Student: What surface does this antibody Fv cover on its target, a DUF4157 domain-containing protein from Micrococcaceae?

Tutor: Mostly loops rich in glycine and proline, with adjoining stretches of helix. All the structures here, and all verdicts on whether binding goes up, down or stays level, are computed rather than measured.

Student: The target sequence is: MSGMWKTRAALNWVNLSTLLGLAVARAARCPVDRGPHGLWLARDYPWAFPAGGAFTVGSVILARPGLSVESDPRLLAHEARHAAQYAACLGLPFLLFYGLCAAYSVWRTGSPALANPFERDAGLEAGGYIGPQDQDRF

The starting design, numbered sequentially along each chain, is: VH: QVQLQQSGPRLVRPSQTLSLTCAISGDSDSSSSYLLNWIRQSPSRGLEWLGYTDSTSPRGNDYAVSVKSRITVNPDTSRNQFTLQLNSVTPEDTALYYCARSTFRFLLYYWGQGTLVTVSS VL: QSALTQPASVSGSPGQSITISCTGTSSDFGFYNYISWYQQHPDKAPKVLLYYARTRSSGVSSRFSGSKSGNTASLTISGLQAEDQADYHCSSGAGGFKWVFGGGTKLTVL

Co-folded model of the target and the binder:
Amino acid sequence: MSGMWKTRAALNWVNLSTLLGLAVARAARCPVDRGPHGLWLARDYPWAFPAGGAFTVGSVILARPGLSVESDPRLLAHEARHAAQYAACLGLPFLLFYGLCAAYSVWRTGSPALANPFERDAGLEAGGYIGPQDQDRF
Amino acid sequence: QVQLQQSGPRLVRPSQTLSLTCAISGDSDSSSSYLLNWIRQSPSRGLEWLGYTDSTSPRGNDYAVSVKSRITVNPDTSRNQFTLQLNSVTPEDTALYYCARSTFRFLLYYWGQGTLVTVSS
Amino acid sequence: QSALTQPASVSGSPGQSITISCTGTSSDFGFYNYISWYQQHPDKAPKVLLYYARTRSSGVSSRFSGSKSGNTASLTISGLQAEDQADYHCSSGAGGFKWVFGGGTKLTVL
């Protein structure tokens, strides 16, 4: 495992994306624990948006009731890749770039993920976007 | 190929506990994230999702509001199976029960064969 | 209930195209295309046909296609065959964390 997580964690504090993630978790009343490599794990996310089981804001991973990201190393690595993408895109501009790529993916495939380079970089099956029977098709 | 095989009683008396088991076979690669669900089907209600558990976490359950006070879904990773317990059943719980494996993004890609459970005296 | 609305039955002749609709509220469908379609033959479990409104699962014929417009998703079966006679269910998870199903549509091939 690379030691680059310290830089990613520091960048996501400086660019305010981790602060935003913690603010979302506090507003949603999620219990928050420390995760590995400078990540924060917010549990029991109750809101409808965004859809799906887990998502990342800065270095904060938010998961819905019944899903434990810390016990699933492939899902953890998938969401941690999004934390690195926040850092590489200087924080909140990632949301704009992700949104544009998601819109493109919906236009091409019907899914915000299947043709989204950020989701493909993080791994489509590891993120729960496809079942194992379809892994080789994407 | 992954197969979900269900077992359990077909007749349950009112006020008793309905208990069903779903066994998972043919999966030698357990590295993928997935949820284990129970869904039931009746002529009057169609398909109805009941709840899921995360196969990798003891804290990983969520249930439909309609049954939340009566339902428990438990994983048994040592036997590669999971169970449904529905307490205090009534004839309205008569249905065809399915277990199903899904992604946590709303795709039910493997289903069990179904178990018809009748609740009557 | 927040169930999705489907017609109870649809019929067609071999070779025709038919469309099955699935209508929900804005909260059921949300901002995402997280809508799936399942085919269920008599005495069999459902199997996934489409997910994300229009993505075909592995092994599903190109005769099956899907779309979504506003709060209505549609499943279209072209070149109808006798083996397509089955029940068809739509589902959505776009309300965040709960599964919602339609009432199902019985397709009869005449």
């Amino acid at each position: 495992m690379s030691g680059m997580w310290k830089t990613r964690a520091a960048l996501n504090w400086v660019n305010l994306s981790t602060l935003l993630g913690l603010a979302v978790a506090r507003a949603a009343r999620c219990p928050v624990d420390r995760g590995p490599h400078g990540l924060w794990l917010a549990r029991d996310y109750p809101w409808a948006f965004p859809a799906g089981g887990a998502f990342t804001v800065g270095s904060v991973i938010l998961a819905r009731p019944g899903l434990s990201v810390e016990s699933d190393p492939r899902l953890l690595a998938h969401e941690a890749r999004h934390a690195a993408q926040y850092a590489a895109c200087l924080g909140l501009p990632f949301l704009l770039f992700y949104g544009l790529c998601a819109a493109y993916s919906v236009w091409r495939t019907g899914s915000p993920a299947l043709a989204n380079p950020f989701e493909r970089d993080a791994g489509l099956e590891a993120g729960g976007y496809i079942g194992p029977q379809d892994q080789d098709r994407f | 190929q992954v197969q979900l095989q269900q077992s359990g009683p077909r007749l349950v008396r009112p006020s008793q506990t309905l208990s069903l088991t779903c066994a998972i076979s043919g999966d030698s690669d357990s590295s993928s994230s997935y949820l284990l669900n129970w869904i039931r089907q009746s002529p009057s209600r169609g398909l109805e999702w009941l709840g899921y558990t995360d196969s990798t976490s003891p804290r990983g359950n969520d249930y439909a509001v309609s049954v939340k006070s009566r339902i428990t879904v438990n994983p048994d990773t040592s036997r590669n199976q999971f169970t449904l317990q529905l307490n205090s059943v009534t004839p309205e719980d008569t249905a065809l029960y399915y277990c199903a494996r899904s992604t946590f993004r709303f795709l039910l890609y493997y289903w069990g064969q179904g178990t018809l459970v009748t609740v009557s005296s | 209930q927040s169930a999705l609305t489907q017609p109870a039955s649809v019929s067609g002749s071999p070779g025709q195209s038919i469309t099955i609709s699935c209508t929900g509220t804005s909260s059921d469908f949300g901002f995402y295309n997280y809508i799936s379609w399942y085919q269920q033959h008599p005495d069999k479990a459902p199997k996934v046909l489409l997910y994300y409104a229009r993505t075909r699962s592995s092994g599903v014929s190109s005769r099956f296609s899907g779309s979504k417009s506003g709060n209505t998703a549609s499943l279209t079966i072209s070149g109808l065959q006798a083996e397509d006679q089955a029940d068809y269910h739509c589902s959505s998870g776009a309300g965040g964390f709960k599964w919602v199903f339609g009432g199902g549509t019985k397709l009869t091939v005449l």

What does heavy-chain Ser32→Thr do in CDR-H1?

Tutor: Predicted affinity holds steady. Both side chains hydrogen-bond to target Arg74, and the extra methyl group seems to add little. The starting design stays.

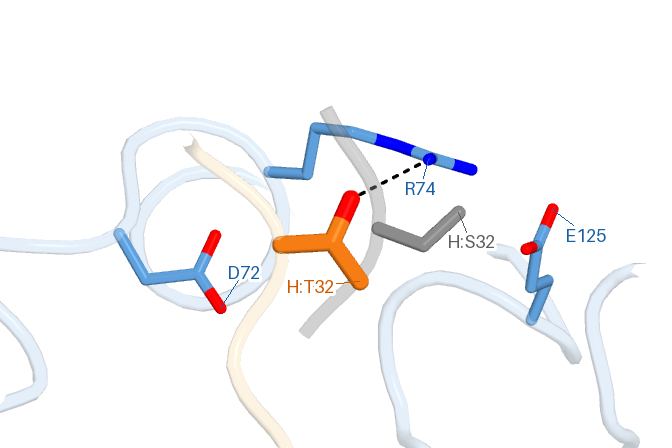
Heavy-chain Ser32→Thr with target Asp72 and Arg74, the old side chain in gray, the new one in orange and the target in blue. These views use one predicted model apiece and draw its polar contacts as dashes; the text goes by what most predictions agree on, which may be fewer bonds.

Student: And heavy-chain Phe104→Tyr/light-chain Thr55→Ser?

Tutor: The modelled interaction is about as strong, so neither is kept. In CDR-H3, tyrosine still rests against target Leu67 and Leu75 but leaves Gly53, Gly127 and Gly128. In CDR-L2, serine trades contact with target Leu114 for a hydrogen bond to the Thr109 backbone.

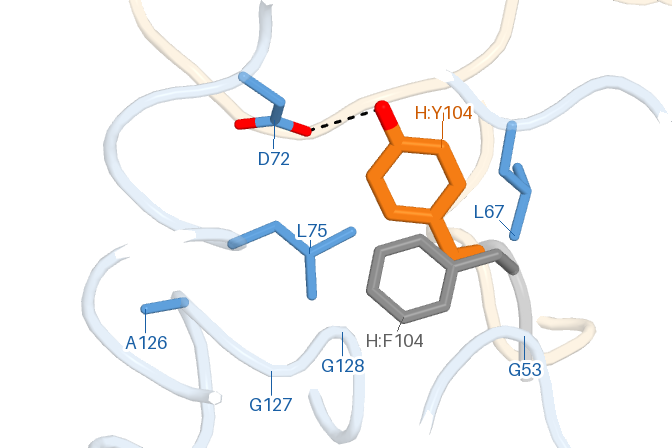
Heavy-chain Phe104→Tyr with target Gly53, Leu67, Leu75 and Gly127.

Student: What about light-chain Arg54→Lys in CDR-L2?

Tutor: It is expected to preserve affinity, and arginine stays. Arginine hydrogen-bonds to the backbone of target Val106 and Trp107. Lysine keeps the Trp107 bond and the packing against Thr109 and Gly110, which apparently suffices.

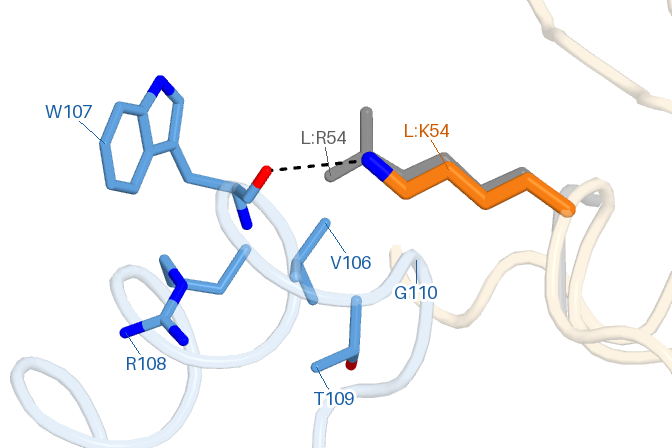
Light-chain Arg54→Lys with target Val106, Trp107, Thr109 and Gly110.

Student: How does heavy-chain Asp54→Lys/heavy-chain Phe104→Tyr/light-chain Ala94→Pro fare?

Tutor: Predicted affinity hardly moves, and nothing carries forward. In CDR-H2, lysine exchanges aspartate's bond to the target Ser68 backbone for a salt bridge with Asp72 and contact with Leu67. Tyrosine bonds to the target Gly127 backbone, while the CDR-L3 position has no lasting contact either way. Heavy-chain Tyr52 and Arg105 each lose a bond to the target backbone, perhaps offsetting the gains.

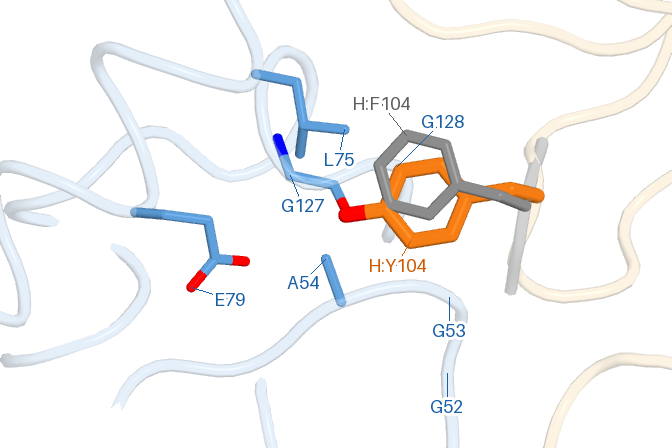
Heavy-chain Phe104→Tyr with target Gly52, Gly53, Leu75 and Gly127.

Student: And light-chain Tyr34→Thr in CDR-L1?

Tutor: By the model, this candidate is about as likely to bind. The ring lies against target Ala51 and Pro112, whereas threonine makes no stable contact, so that packing looks dispensable. Tyrosine stays nonetheless.

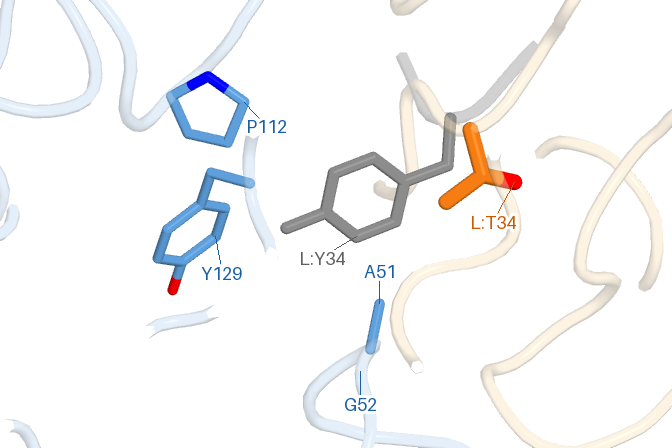
Light-chain Tyr34→Thr with target Ala51 and Pro112.

Student: What does heavy-chain Phe104→Tyr do alone?

Tutor: It leaves predicted affinity much the same, so phenylalanine remains. Tyrosine keeps target Leu67 and Leu75 and hydrogen-bonds to Asp72, but gives up the glycine contacts, seemingly an even trade.

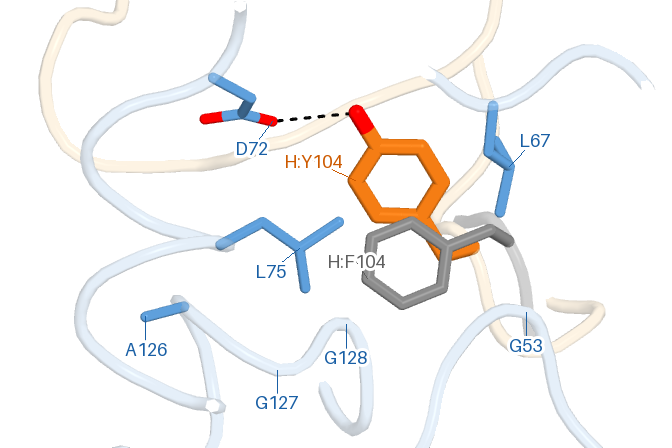
Heavy-chain Phe104→Tyr with target Leu67, Asp72 and Leu75.

Student: What about heavy-chain Arg101→Val/light-chain Tyr52→Phe/light-chain Arg54→Tyr?

Tutor: Predicted affinity falls sharply, and the candidate is dropped. It has no reliable placement on the target, so only the old contacts offer clues. The CDR-H3 arginine merely grazes target Pro132, but both CDR-L2 residues hydrogen-bond to the target backbone, tyrosine at Tyr129 and arginine at Val106 and Trp107. Losing those bonds may be the cost, though no single substitution can be blamed.

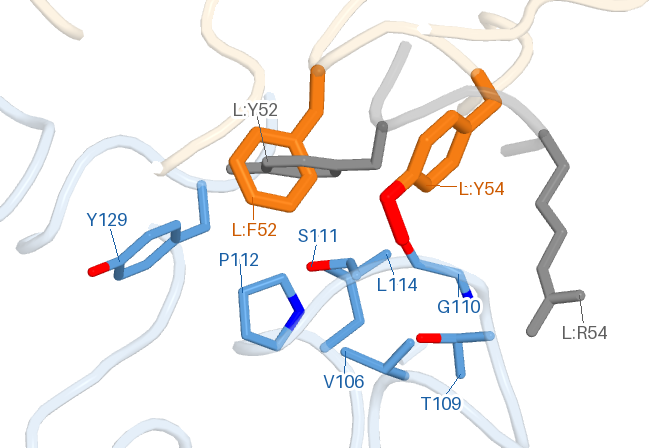
Light-chain Tyr52→Phe/Arg54→Tyr with target Val106, Thr109, Leu114 and Tyr129.

Student: And light-chain Tyr32→Val in CDR-L1?

Tutor: No real change in affinity is expected, and it is not adopted. Valine loses target Pro50 but still covers Ala51 and Pro112, so a smaller hydrophobic group appears adequate.

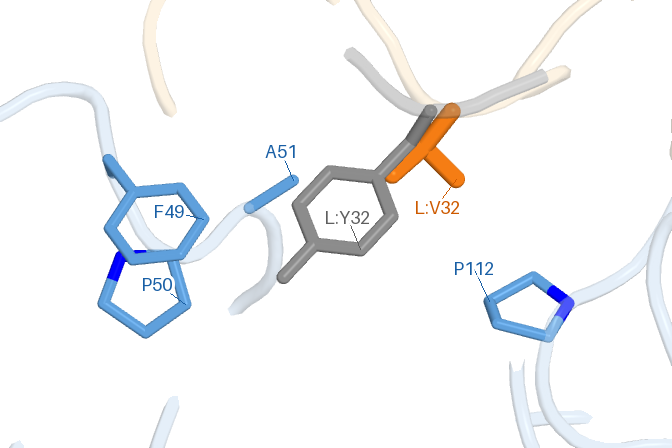
Light-chain Tyr32→Val with target Pro50, Ala51 and Pro112.

Student: What comes of heavy-chain Thr56→His/Ser57→Thr in CDR-H2?

Tutor: The modelled interaction stays level, leaving the start as the best design so far. The original residues only brush the target. Histidine settles against target Ser71 and threonine against Ser68, but covering small polar side chains probably earns little.

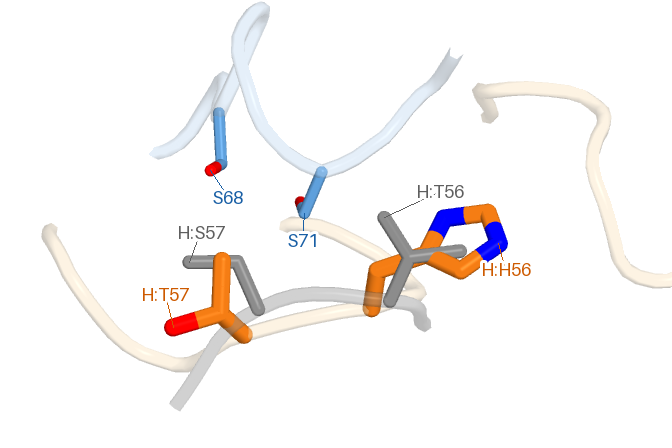
Heavy-chain Thr56→His/Ser57→Thr with target Ser68 and Ser71.

Student: And light-chain Asn33→Phe in CDR-L1?

Tutor: Predicted affinity rises, making this the best design so far. Asparagine hydrogen-bonds to the target Gly110 backbone, while phenylalanine lies against Pro112 instead. Aromatic rings pair well with proline, which plausibly outweighs the lost bond. Neighbouring light-chain Tyr32 lets go of target Ala51 and Pro112.

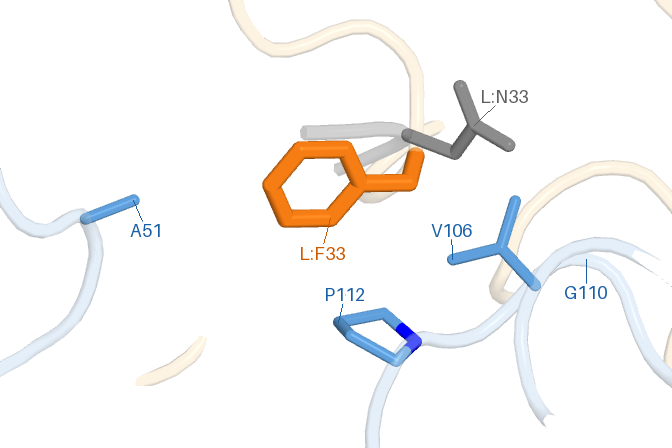
Light-chain Asn33→Phe with target Val106, Gly110 and Pro112.

Student: On that design, what does heavy-chain Thr103→His/heavy-chain Tyr110→Leu/light-chain Arg54→Lys do?

Tutor: It is expected to reduce affinity greatly and is discarded. No dependable complex emerges. Beforehand, in CDR-H3, threonine bonds to the target Gly128 backbone and tyrosine rests on Pro132. The lysine is tolerated alone in the starting design, so suspicion leans toward the heavy-chain pair, without proof.

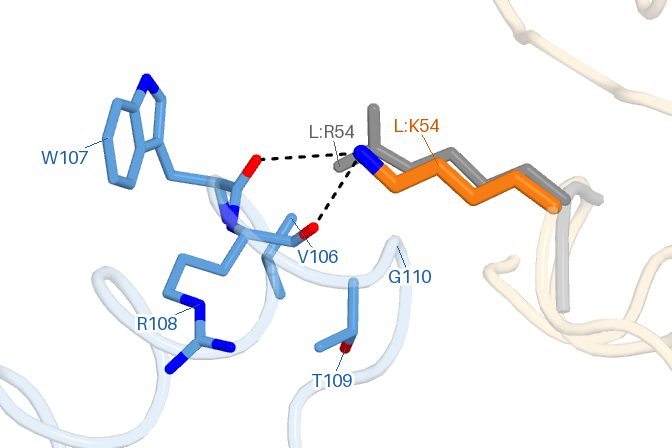
Light-chain Arg54→Lys with target Val106, Trp107 and Thr109.

Student: What about light-chain Tyr52→Arg?

Tutor: By the model, it is far less likely to bind, so tyrosine stays. That ring sits against target Ser111 and Leu114 and bonds to the Tyr129 backbone, while the arginine candidate cannot be placed with any certainty. A flexible, charged chain seems a poor substitute for a rigid ring here.

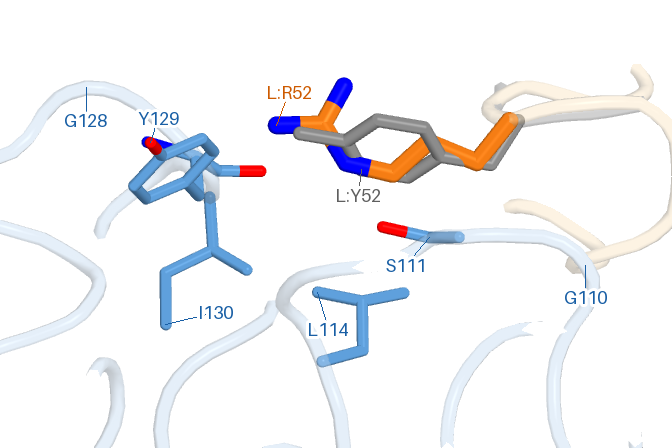
Light-chain Tyr52→Arg with target Ser111, Leu114 and Tyr129.

Student: How does heavy-chain Ser31→Thr/Asp54→Leu fare?

Tutor: The modelled interaction gets stronger, and both join the best design so far. In CDR-H1, a glancing contact shifts from target Arg74 to Ser71, Asp72 and Pro73. Leucine replaces aspartate's bond to the target Ser68 backbone with packing against Gly66 and Leu67. A nonpolar group is cheaper to bury than a charge, which may explain the gain, but neither substitution is tested alone.

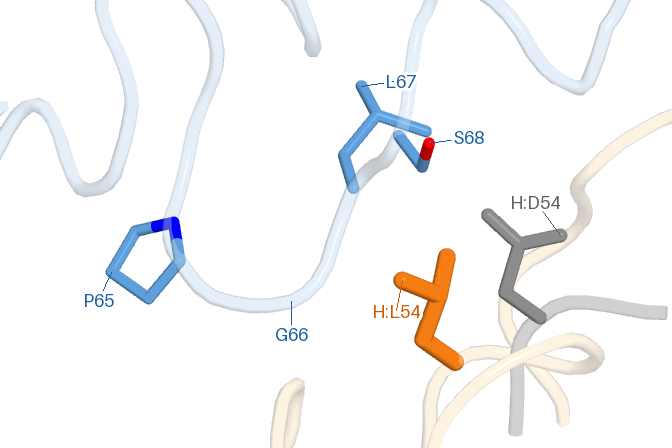
Heavy-chain Asp54→Leu with target Gly66, Leu67 and Ser68.

Student: And light-chain Tyr52→Arg/Gly96→Tyr?

Tutor: The modelled interaction gets much weaker, and both are left behind. Arginine keeps tyrosine's contacts and adds a bond to the target Gly128 backbone. In CDR-L3, where glycine has no lasting contact, the new tyrosine reaches target Pro46, Trp47 and Arg64. These contacts do not explain the fall, although it matches the result for this arginine alone.

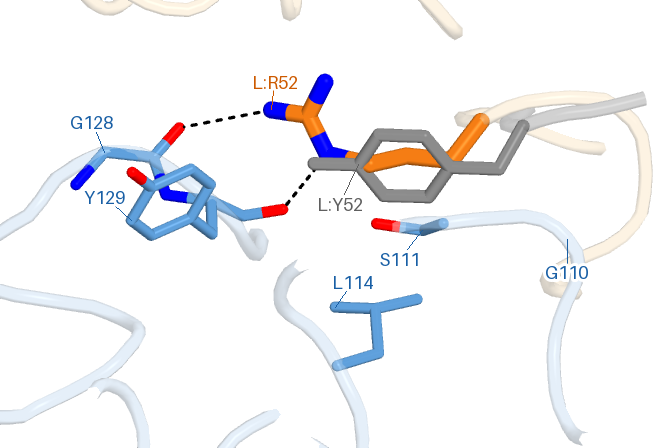
Light-chain Tyr52→Arg with target Ser111, Leu114, Gly128 and Tyr129.

Student: What about heavy-chain Arg105→Phe/light-chain Phe29→Leu/light-chain Ser57→Gln?

Tutor: Together they are expected to enhance affinity, and all are kept. In CDR-H3, arginine hydrogen-bonds to target Tyr129 and the Ala51 backbone. Phenylalanine forgoes those bonds and nestles among Ala51, Gly52, Gly128 and Tyr129, an uncharged patch that may prefer a flat ring. The CDR-L1 position has no stable target contact before or after, and the CDR-L2 glutamine, like serine, only skims target Asp134 and Arg137. The contacts change most at the new ring, but the credit belongs to the set.

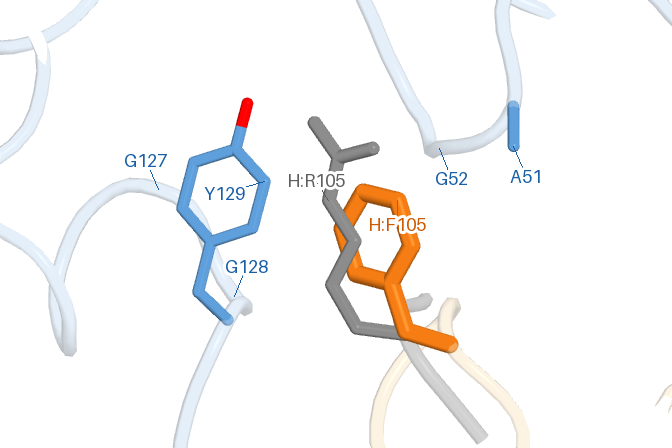
Heavy-chain Arg105→Phe with target Ala51, Gly52, Gly128 and Tyr129.

Student: Which design is best overall?

Tutor: The one with heavy-chain Ser31→Thr/Asp54→Leu/Arg105→Phe and light-chain Phe29→Leu/Asn33→Phe/Ser57→Gln. Its predicted affinity is far above that of the start, and its interface is modelled with confidence.

Its sequence is: VH: QVQLQQSGPRLVRPSQTLSLTCAISGDSDSTSSYLLNWIRQSPSRGLEWLGYTLSTSPRGNDYAVSVKSRITVNPDTSRNQFTLQLNSVTPEDTALYYCARSTFFFLLYYWGQGTLVTVSS VL: QSALTQPASVSGSPGQSITISCTGTSSDLGFYFYISWYQQHPDKAPKVLLYYARTRQSGVSSRFSGSKSGNTASLTISGLQAEDQADYHCSSGAGGFKWVFGGGTKLTVL

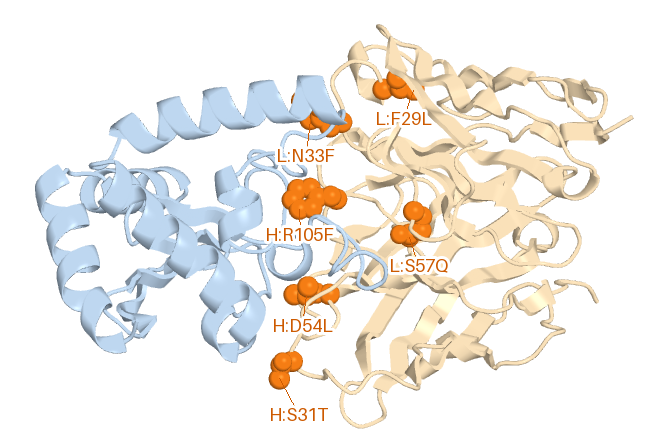
The whole final complex, with the target in pale blue, the binder in pale orange and side chains that differ from the start as orange spheres.

Student: So what does this target want from a binder?

Tutor: The predictions favor nonpolar side chains against its loops. The clearest case is light-chain Phe33 on target Pro112. Heavy-chain Leu54 on target Gly66 and Leu67, and heavy-chain Phe105 by target Ala51 and Tyr129, fit the pattern, though each arrives with other substitutions. Heavy-chain position 104 accepts phenylalanine or tyrosine.

They also favor keeping hydrogen bonds to the target backbone from light-chain Tyr52 and from arginine or lysine at light-chain position 54. They argue against arginine at light-chain position 52 and, less certainly, against disturbing heavy-chain Thr103 and Tyr110. Extra contacts alone are no assurance of higher predicted affinity.